Substitutions in a minibinder against Alr0504

Our target is the Alr0504 protein from Cyanophyceae: MIFMNNFIDKKFIDSNIWLYRFLHDPKVDPQVQQLKRSMAINLTQAVDRSIVVSTQVITETCAVLKRKTGISEQNILELVEEFEEQCEIVNLTTSEIKEACRLRDKYSFSYWDSLVIATALKSQAKVLYSEDMQNGLLIENQLTIINPFVGSGNR

We start from this 88-residue minibinder: DPEINMTEIRVQWLKVRIRRAVVQNPGDPDIVRRLERQLEVLSARPLTEDEQEAIFSPGGLSDMAFRVNQGEASVAEFAAALEKVLGL

Structure prediction before any mutation:
């Protein structure tokens, strides 16, 4: 639960973490959702600009919010502008698409997860926070995947 | 249906923005401690419509926090303005 005291410079934050911060879903257990929301808020409050996202993460986050909540385009634009102000942004380019092919061969990631990982590696992040990937996996001797909700009683 | 609370999101971003400015130009430690308490009050309860207007409308505290980050206003000025908005 508590990580990254003194050795992680950059942390790449996957879309599912942002969604726990932004989205209230009545189908999710209220206590579990509030715990995960609090943890996601804590993970995304770095003052030293150590938070990294990709254009894919931003796009996925906004698409889910638009589909599920009816958020206005003006509010989506506001969120994108905040990502620009608060985070380091990595573009998903054909270079990362090619790298993802190699990653899928080596690690058996899903198609979309491999793109997240490729951009996380490009940013030189040391940690990728994501609920949907294998907790603890070290990628390319550089990037550790952490599910921040493991061991929290997250039901 | 799932919901999004834009005011809560804006509050959390504002807290990051001003905390970043404090790290860059700490100033008086007593003012920083008071500001941190004010930021906890800011997120502890729903904001009234008057508070939301004072904070997020053009020329409000959110714009002032941007000016603090640019060195065009001080942390002390921000803390005083926030205290007034919250009625502290």
């Amino acid at each position: 639960m508590i990580f990254m005291n003194n050795f992680i410079d950059k942390k790449f934050i996957d879309s599912n973490i942002w969604l726990y911060r932004f989205l209230h879903d009545p189908k999710v257990d209220p206590q579990v959702q509030q715990l995960k929301r609090s943890m996601a808020i804590n993970l995304t409050q770095a003052v030293d600009r150590s938070i990294v996202v990709s254009t894919q993460v931003i796009t996925e986050t906004c698409a889910v919010l638009k589909r599920k909540t009816g958020i206005s385009e003006q509010n989506i634009l506001e969120l994108v502008e905040e990502f620009e102000e608060q985070c380091e942004i990595v573009n998903l380019t054909t270079s990362e698409i090619k790298e993802a092919c190699r990653l899928r061969d080596k690690y058996s990631f899903s198609y979309w997860d491999s793109l997240v990982i490729a951009t996380a590696l490009k940013s030189q992040a040391k940690v990728l926070y994501s609920e949907d990937m294998q907790n603890g996996l070290l990628i390319e001797n550089q990037l550790t995947i952490i599910n921040p909700f493991v061991g929290s009683g997250n039901r | 249906d799932p919901e999004i609370n834009m005011t809560e999101i804006r509050v959390q971003w504002l807290k990051v923005r001003i905390r970043r400015a404090v790290v860059q130009n700490p100033g008086d430690p007593d003012i920083v401690r008071r500001l941190e308490r004010q930021l906890e009050v800011l997120s502890a309860r729903p904001l009234t419509e008057d508070e939301q207007e004072a904070i997020f409308s053009p020329g409000g505290l959110s714009d002032m926090a941007f000016r603090v980050n640019q060195g065009e206003a001080s942390v002390a000025e921000f803390a005083a303005a926030l205290e007034k908005v919250l009625g502290l």

Nothing here is measured at the bench; every structure and every effect on binding is a computed prediction.

We begin with I4→W, whose predicted interaction is far weaker than the starting design's. The binder's I4 sits in a loop, nestled against target L65 and T69. With tryptophan the model finds no reliable way to dock the binder, so the ring is probably too bulky for this spot.

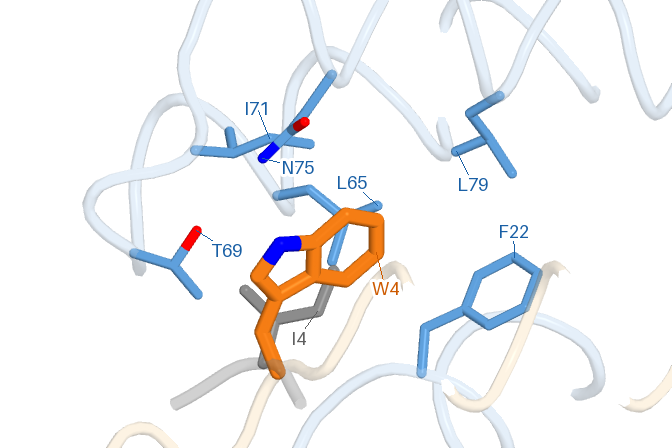
I4→W, with the old side chain in gray, the new one in orange, and target residues including L65, T69 and I71 in blue. In every panel, a dashed line is a polar contact in that particular model; the text counts only contacts that most of the models share.

M6→R yields a binder expected to grip far less firmly than the start. M6, on the binder's first helix, rests on target N75 and L79. The variant has no convincing bound arrangement, perhaps because a charge is costly to bury beside a leucine.

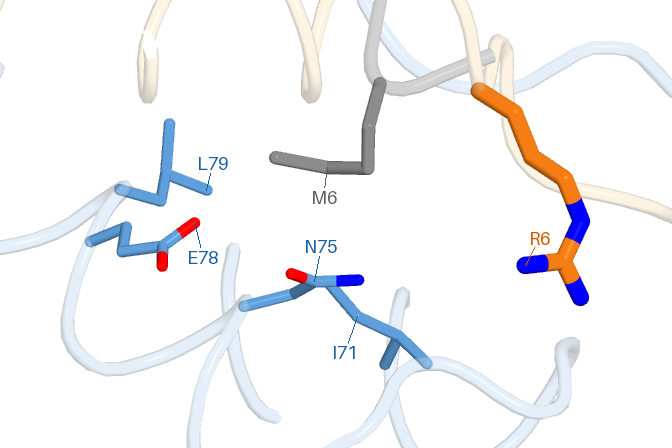
M6→R with target I71, N75, E78 and L79.

Our model suggests that E3→Y enhances recognition of the target. This loop residue keeps its backbone hydrogen bond to target H24, and the tyrosine now also lies against that histidine, a plausible source of the gain. Among other shifts, binder E8 trades a salt bridge with target R37 for a hydrogen bond to H24. We carry Y3 forward.

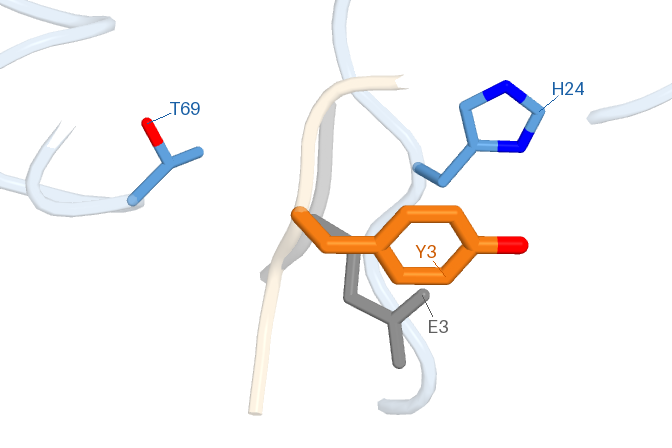
E3→Y beside target H24 and T69.

Put simply, R19→L makes the modelled binder stick less tightly than the best design so far. Either side chain only grazes target V47 from the first helix, and binder K15 even gains a hydrogen bond to target Q45. The contacts don't explain this loss.

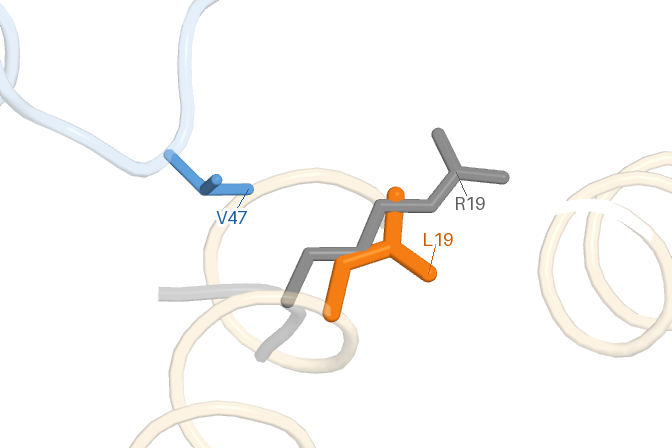
R19→L near target V47.

Set against the best design so far, F66→R shows superior predicted binding. On the binder's fourth helix, phenylalanine hardly reaches target E85, whereas arginine leans on it and forms salt bridges with both E82 and E85. A positive charge appears to suit this acidic patch, and we keep R66 alongside Y3.

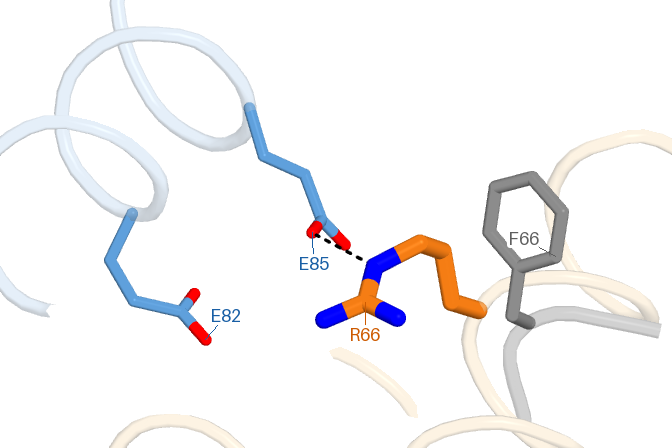
F66→R with target E82 and E85.

With V16→Y + R20→S, the binder's hold is expected to loosen greatly. Both sit on the first helix. Tyrosine extends valine's contact with target Q45 to V47, I51 and Q86, but serine gives up arginine's hydrogen bonds to target Q86 and the backbone of A46 and V47. Crowding or lost bonds could be responsible, and this pair can't tell us which.

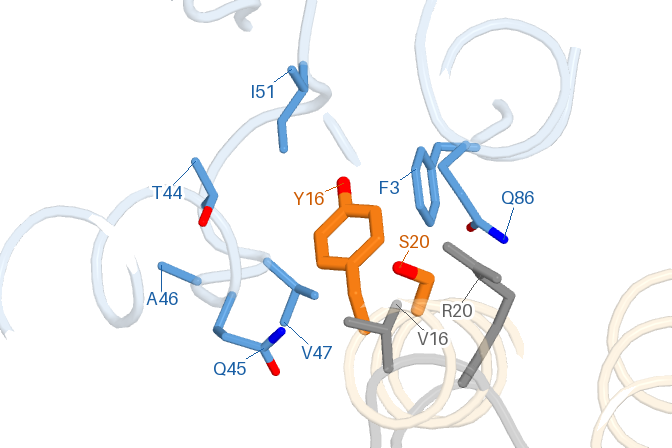
V16→Y + R20→S among target residues including Q45, A46, V47 and Q86.

The computed interaction of W13→V loses a great deal of strength against the best design so far. From the first helix, tryptophan spans target F22, L79, E82 and Q86. Valine is presumably too short to reach across that surface, and the model can no longer place the binder with confidence.

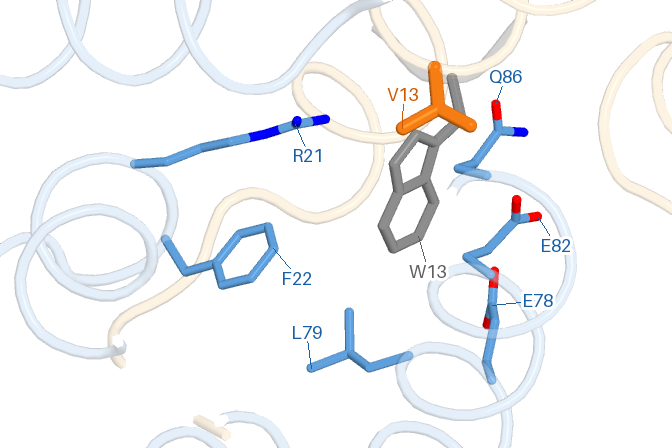
W13→V laid onto the earlier design's pose, with target residues including F22, L79, E82 and Q86.

E8→K gives a binder with a far weaker predicted grip. E8, on the first helix, hydrogen-bonds to target H24, while the lysine variant has no dependable docked structure. Reversing the charge may both cost that bond and repel target R37 nearby.

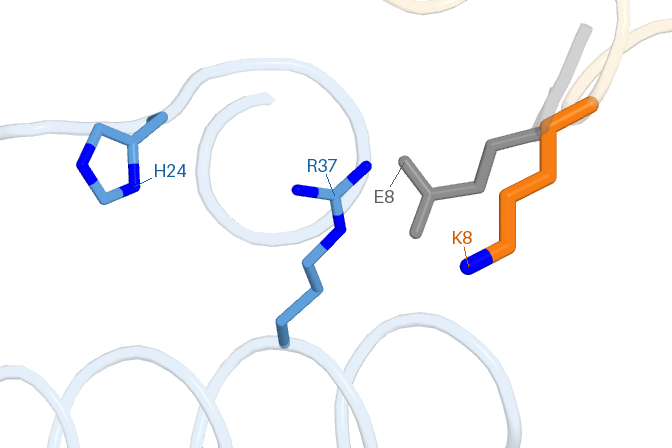
E8→K with target H24 and R37.

The model suggests that R66→E hinders recognition. The salt bridges to target E82 and E85 vanish, and the new glutamate sits close to E85, negative beside negative. Of the three residues we have seen at binder position 66, the positive one does best, which supports charge as the explanation.

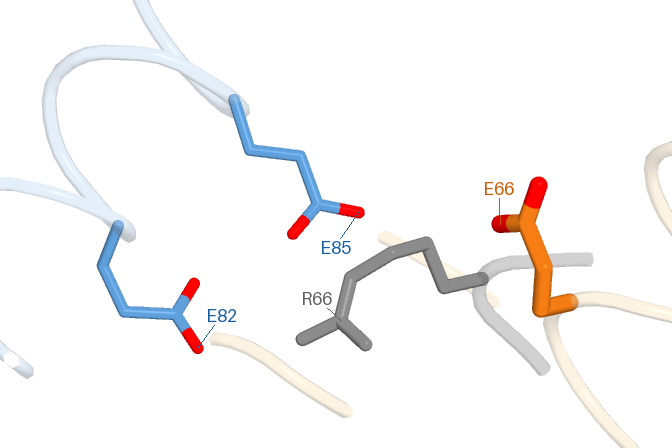
R66→E beside target E82 and E85.

D1→I + I9→Y is predicted to make the binder stick far less tightly. The first residue only brushes target H24 and P26 either way. On the first helix, tyrosine keeps isoleucine's contacts with target F22 and L79 and adds E82, while binder W13 loses touch with L79. Crowding by the larger ring seems likely, though neither substitution is tested alone.

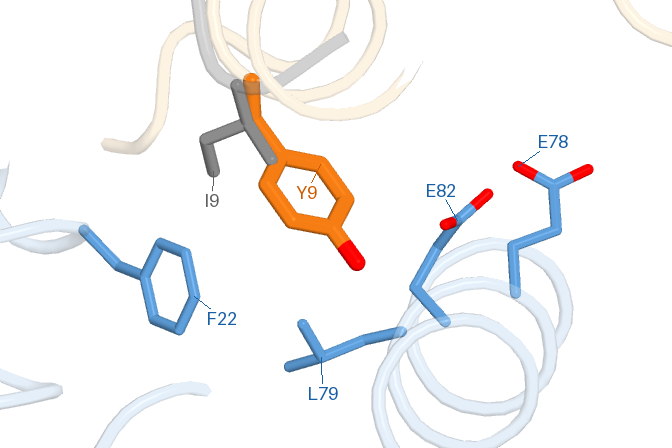
I9→Y with target F22, E78, L79 and E82.

Compared with the best design so far, I9→P + W13→R has inferior computed binding. Proline still touches target F22 and L79. Arginine keeps only E82 of tryptophan's target partners and adds a salt bridge to E85. Proline lacks the backbone hydrogen a helix uses for bonding and may distort the first helix, but this variant alone can't assign the blame.

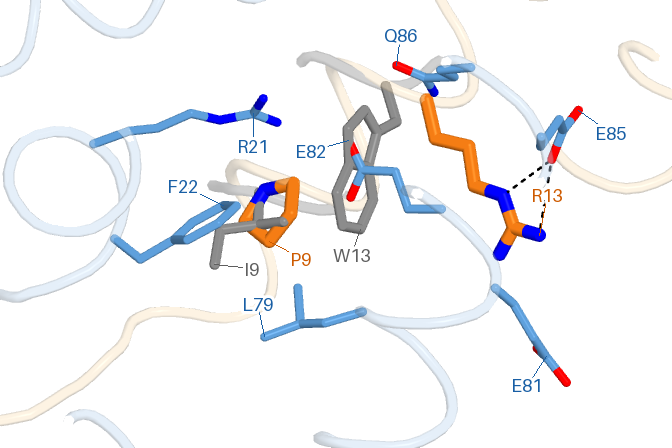
I9→P + W13→R among target residues including F22, L79, E82 and E85.

Provided D1→P + W13→R is present, the binder's predicted hold tightens. P1 merely skims target P26. R13 gives up tryptophan's contacts with target F22, L79 and Q86, but now lies along E78 and E82 and forms salt bridges with both. That pairing plausibly outweighs the bonds lost by binder R17 and R20, although we can't separate it from the effect of P1. Since the previous variant has R13 too, suspicion there falls on P9. We carry P1 and R13 forward.

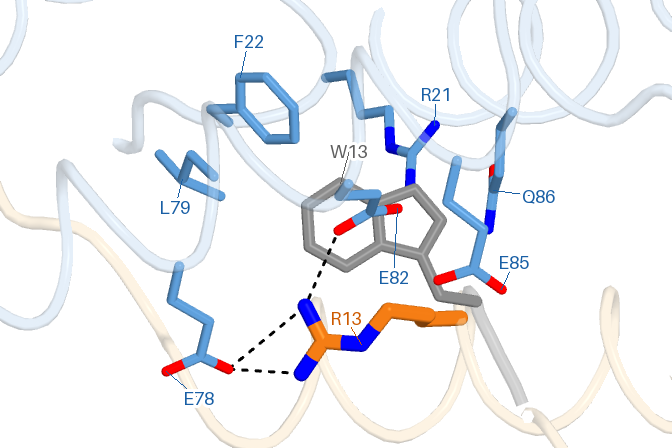
W13→R with target residues including F22, E78, L79 and E82.

The modelled interaction of I4→L keeps about the strength of this new best design. Leucine touches target L65, T69 and I71 just as isoleucine does. Recalling the tryptophan, we can infer that size matters here more than branching. We stay with I4.

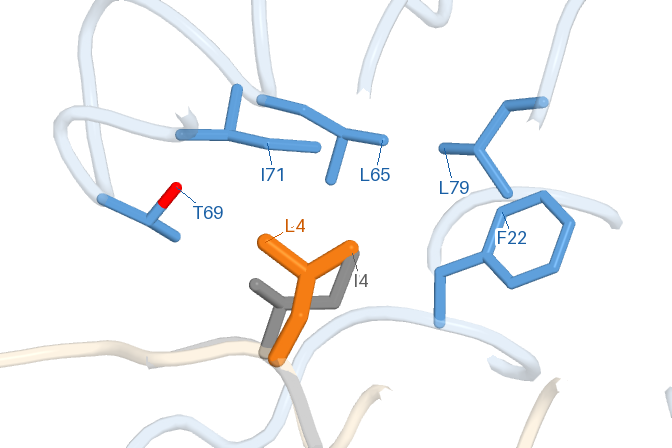
I4→L among target residues including L65, T69 and I71.

P2→W yields a binder expected to grip about as firmly as the best design so far. Tryptophan retains this loop position's contacts with target D25 and K68 and adds L23. The extra contact brings no clear benefit, so P2 stays.

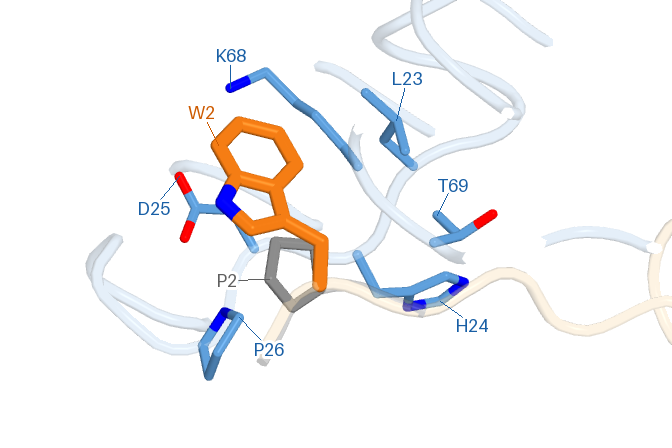
P2→W with target residues including L23, D25 and K68.

Our model suggests that V16→I + M64→L impairs recognition. Binder position 64, on the fourth helix, has no consistent target contact with either residue, and isoleucine meets target Q45 and Q86 as valine does. However, binder R13 swaps target E78 for E85, and binder I4 loses target T69. The harm may be indirect, and we can't pin it on either substitution.

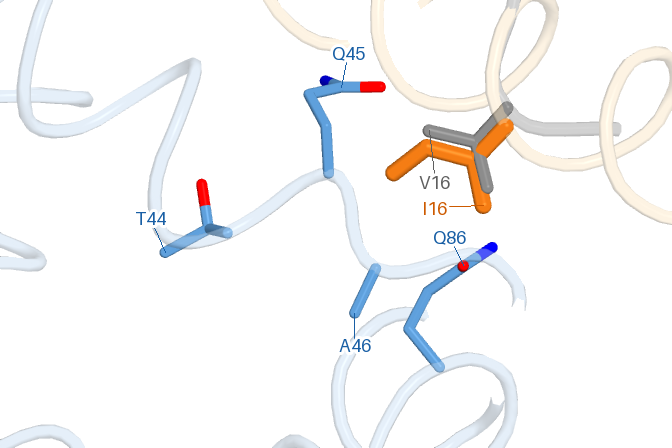
V16→I beside target T44, Q45, A46 and Q86.

Quite simply, R13→K makes the binder stick far less tightly in the model. Lysine keeps the charge but loses both the packing and the salt bridges with target E78 and E82, pairing with E85 instead. Arginine's longer reach and broad guanidinium group probably let it engage the two glutamates as lysine's single amine cannot.

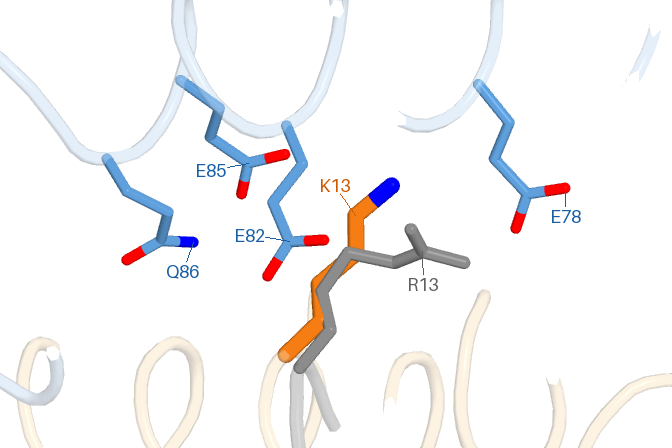
R13→K with target E78, E82, E85 and Q86.

Set beside the best design so far, N69→S is nearly indistinguishable in predicted binding. This asparagine on the fourth helix scarcely meets target E85, and serine makes no lasting contact, so there seems little to lose. We retain N69.

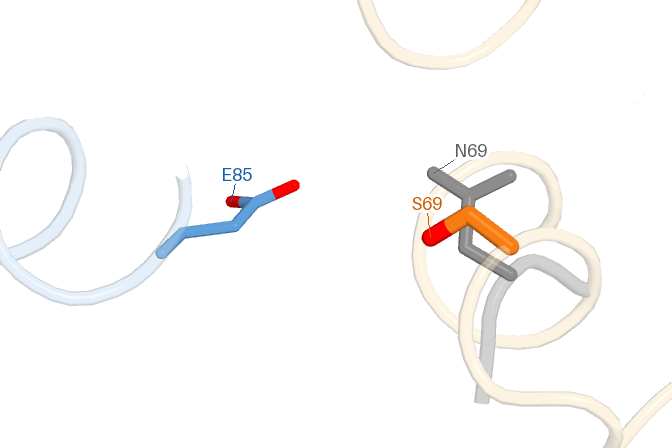
N69→S near target E85.

The best design overall, then, carries D1→P + E3→Y + W13→R + F66→R. It is predicted to bind far better than the start, with a confidently modelled interface.

Here is its sequence: PPYINMTEIRVQRLKVRIRRAVVQNPGDPDIVRRLERQLEVLSARPLTEDEQEAIFSPGGLSDMARRVNQGEASVAEFAAALEKVLGL

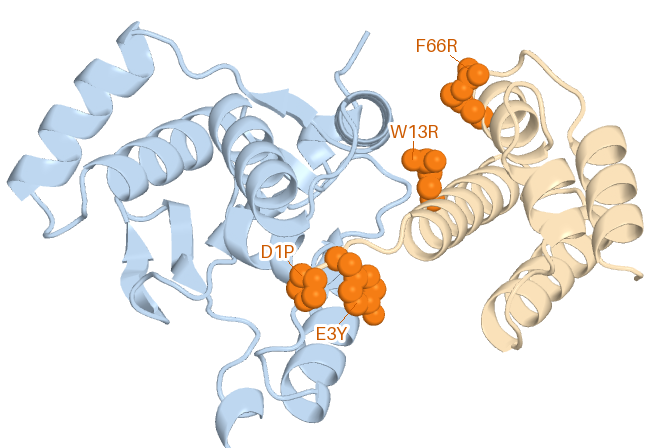
The whole final complex, with the target in pale blue, the binder in pale orange, and side chains that differ from the start as orange spheres.

So what does this target want? The predictions favor an interface carried by the binder's opening loop and first helix. In the loop, they favor tyrosine at position 3 against target H24, and a medium-sized aliphatic residue at 4 against target L65, T69 and I71. On the helix, they favor keeping M6 by target N75, E8 bonded to target H24, and I9 on target F22 and L79. Binder Q12, V16, R19 and R20 cover the target surface around Q45 and V47.

Facing the target's acidic stretch of E78, E82 and E85, the predictions favor arginine at binder positions 13 and 66, alongside the unvaried R10 and R17. They disfavor tryptophan at 4, positive charge at 6 or 8, valine or lysine at 13, leucine at 19 and negative charge at 66. Tyrosine or proline at 9, larger residues at 16 and serine at 20 are also suspect, though we see them only in pairs. Positions 2 and 69 tolerate the substitutions tried, with no clear change in predicted binding.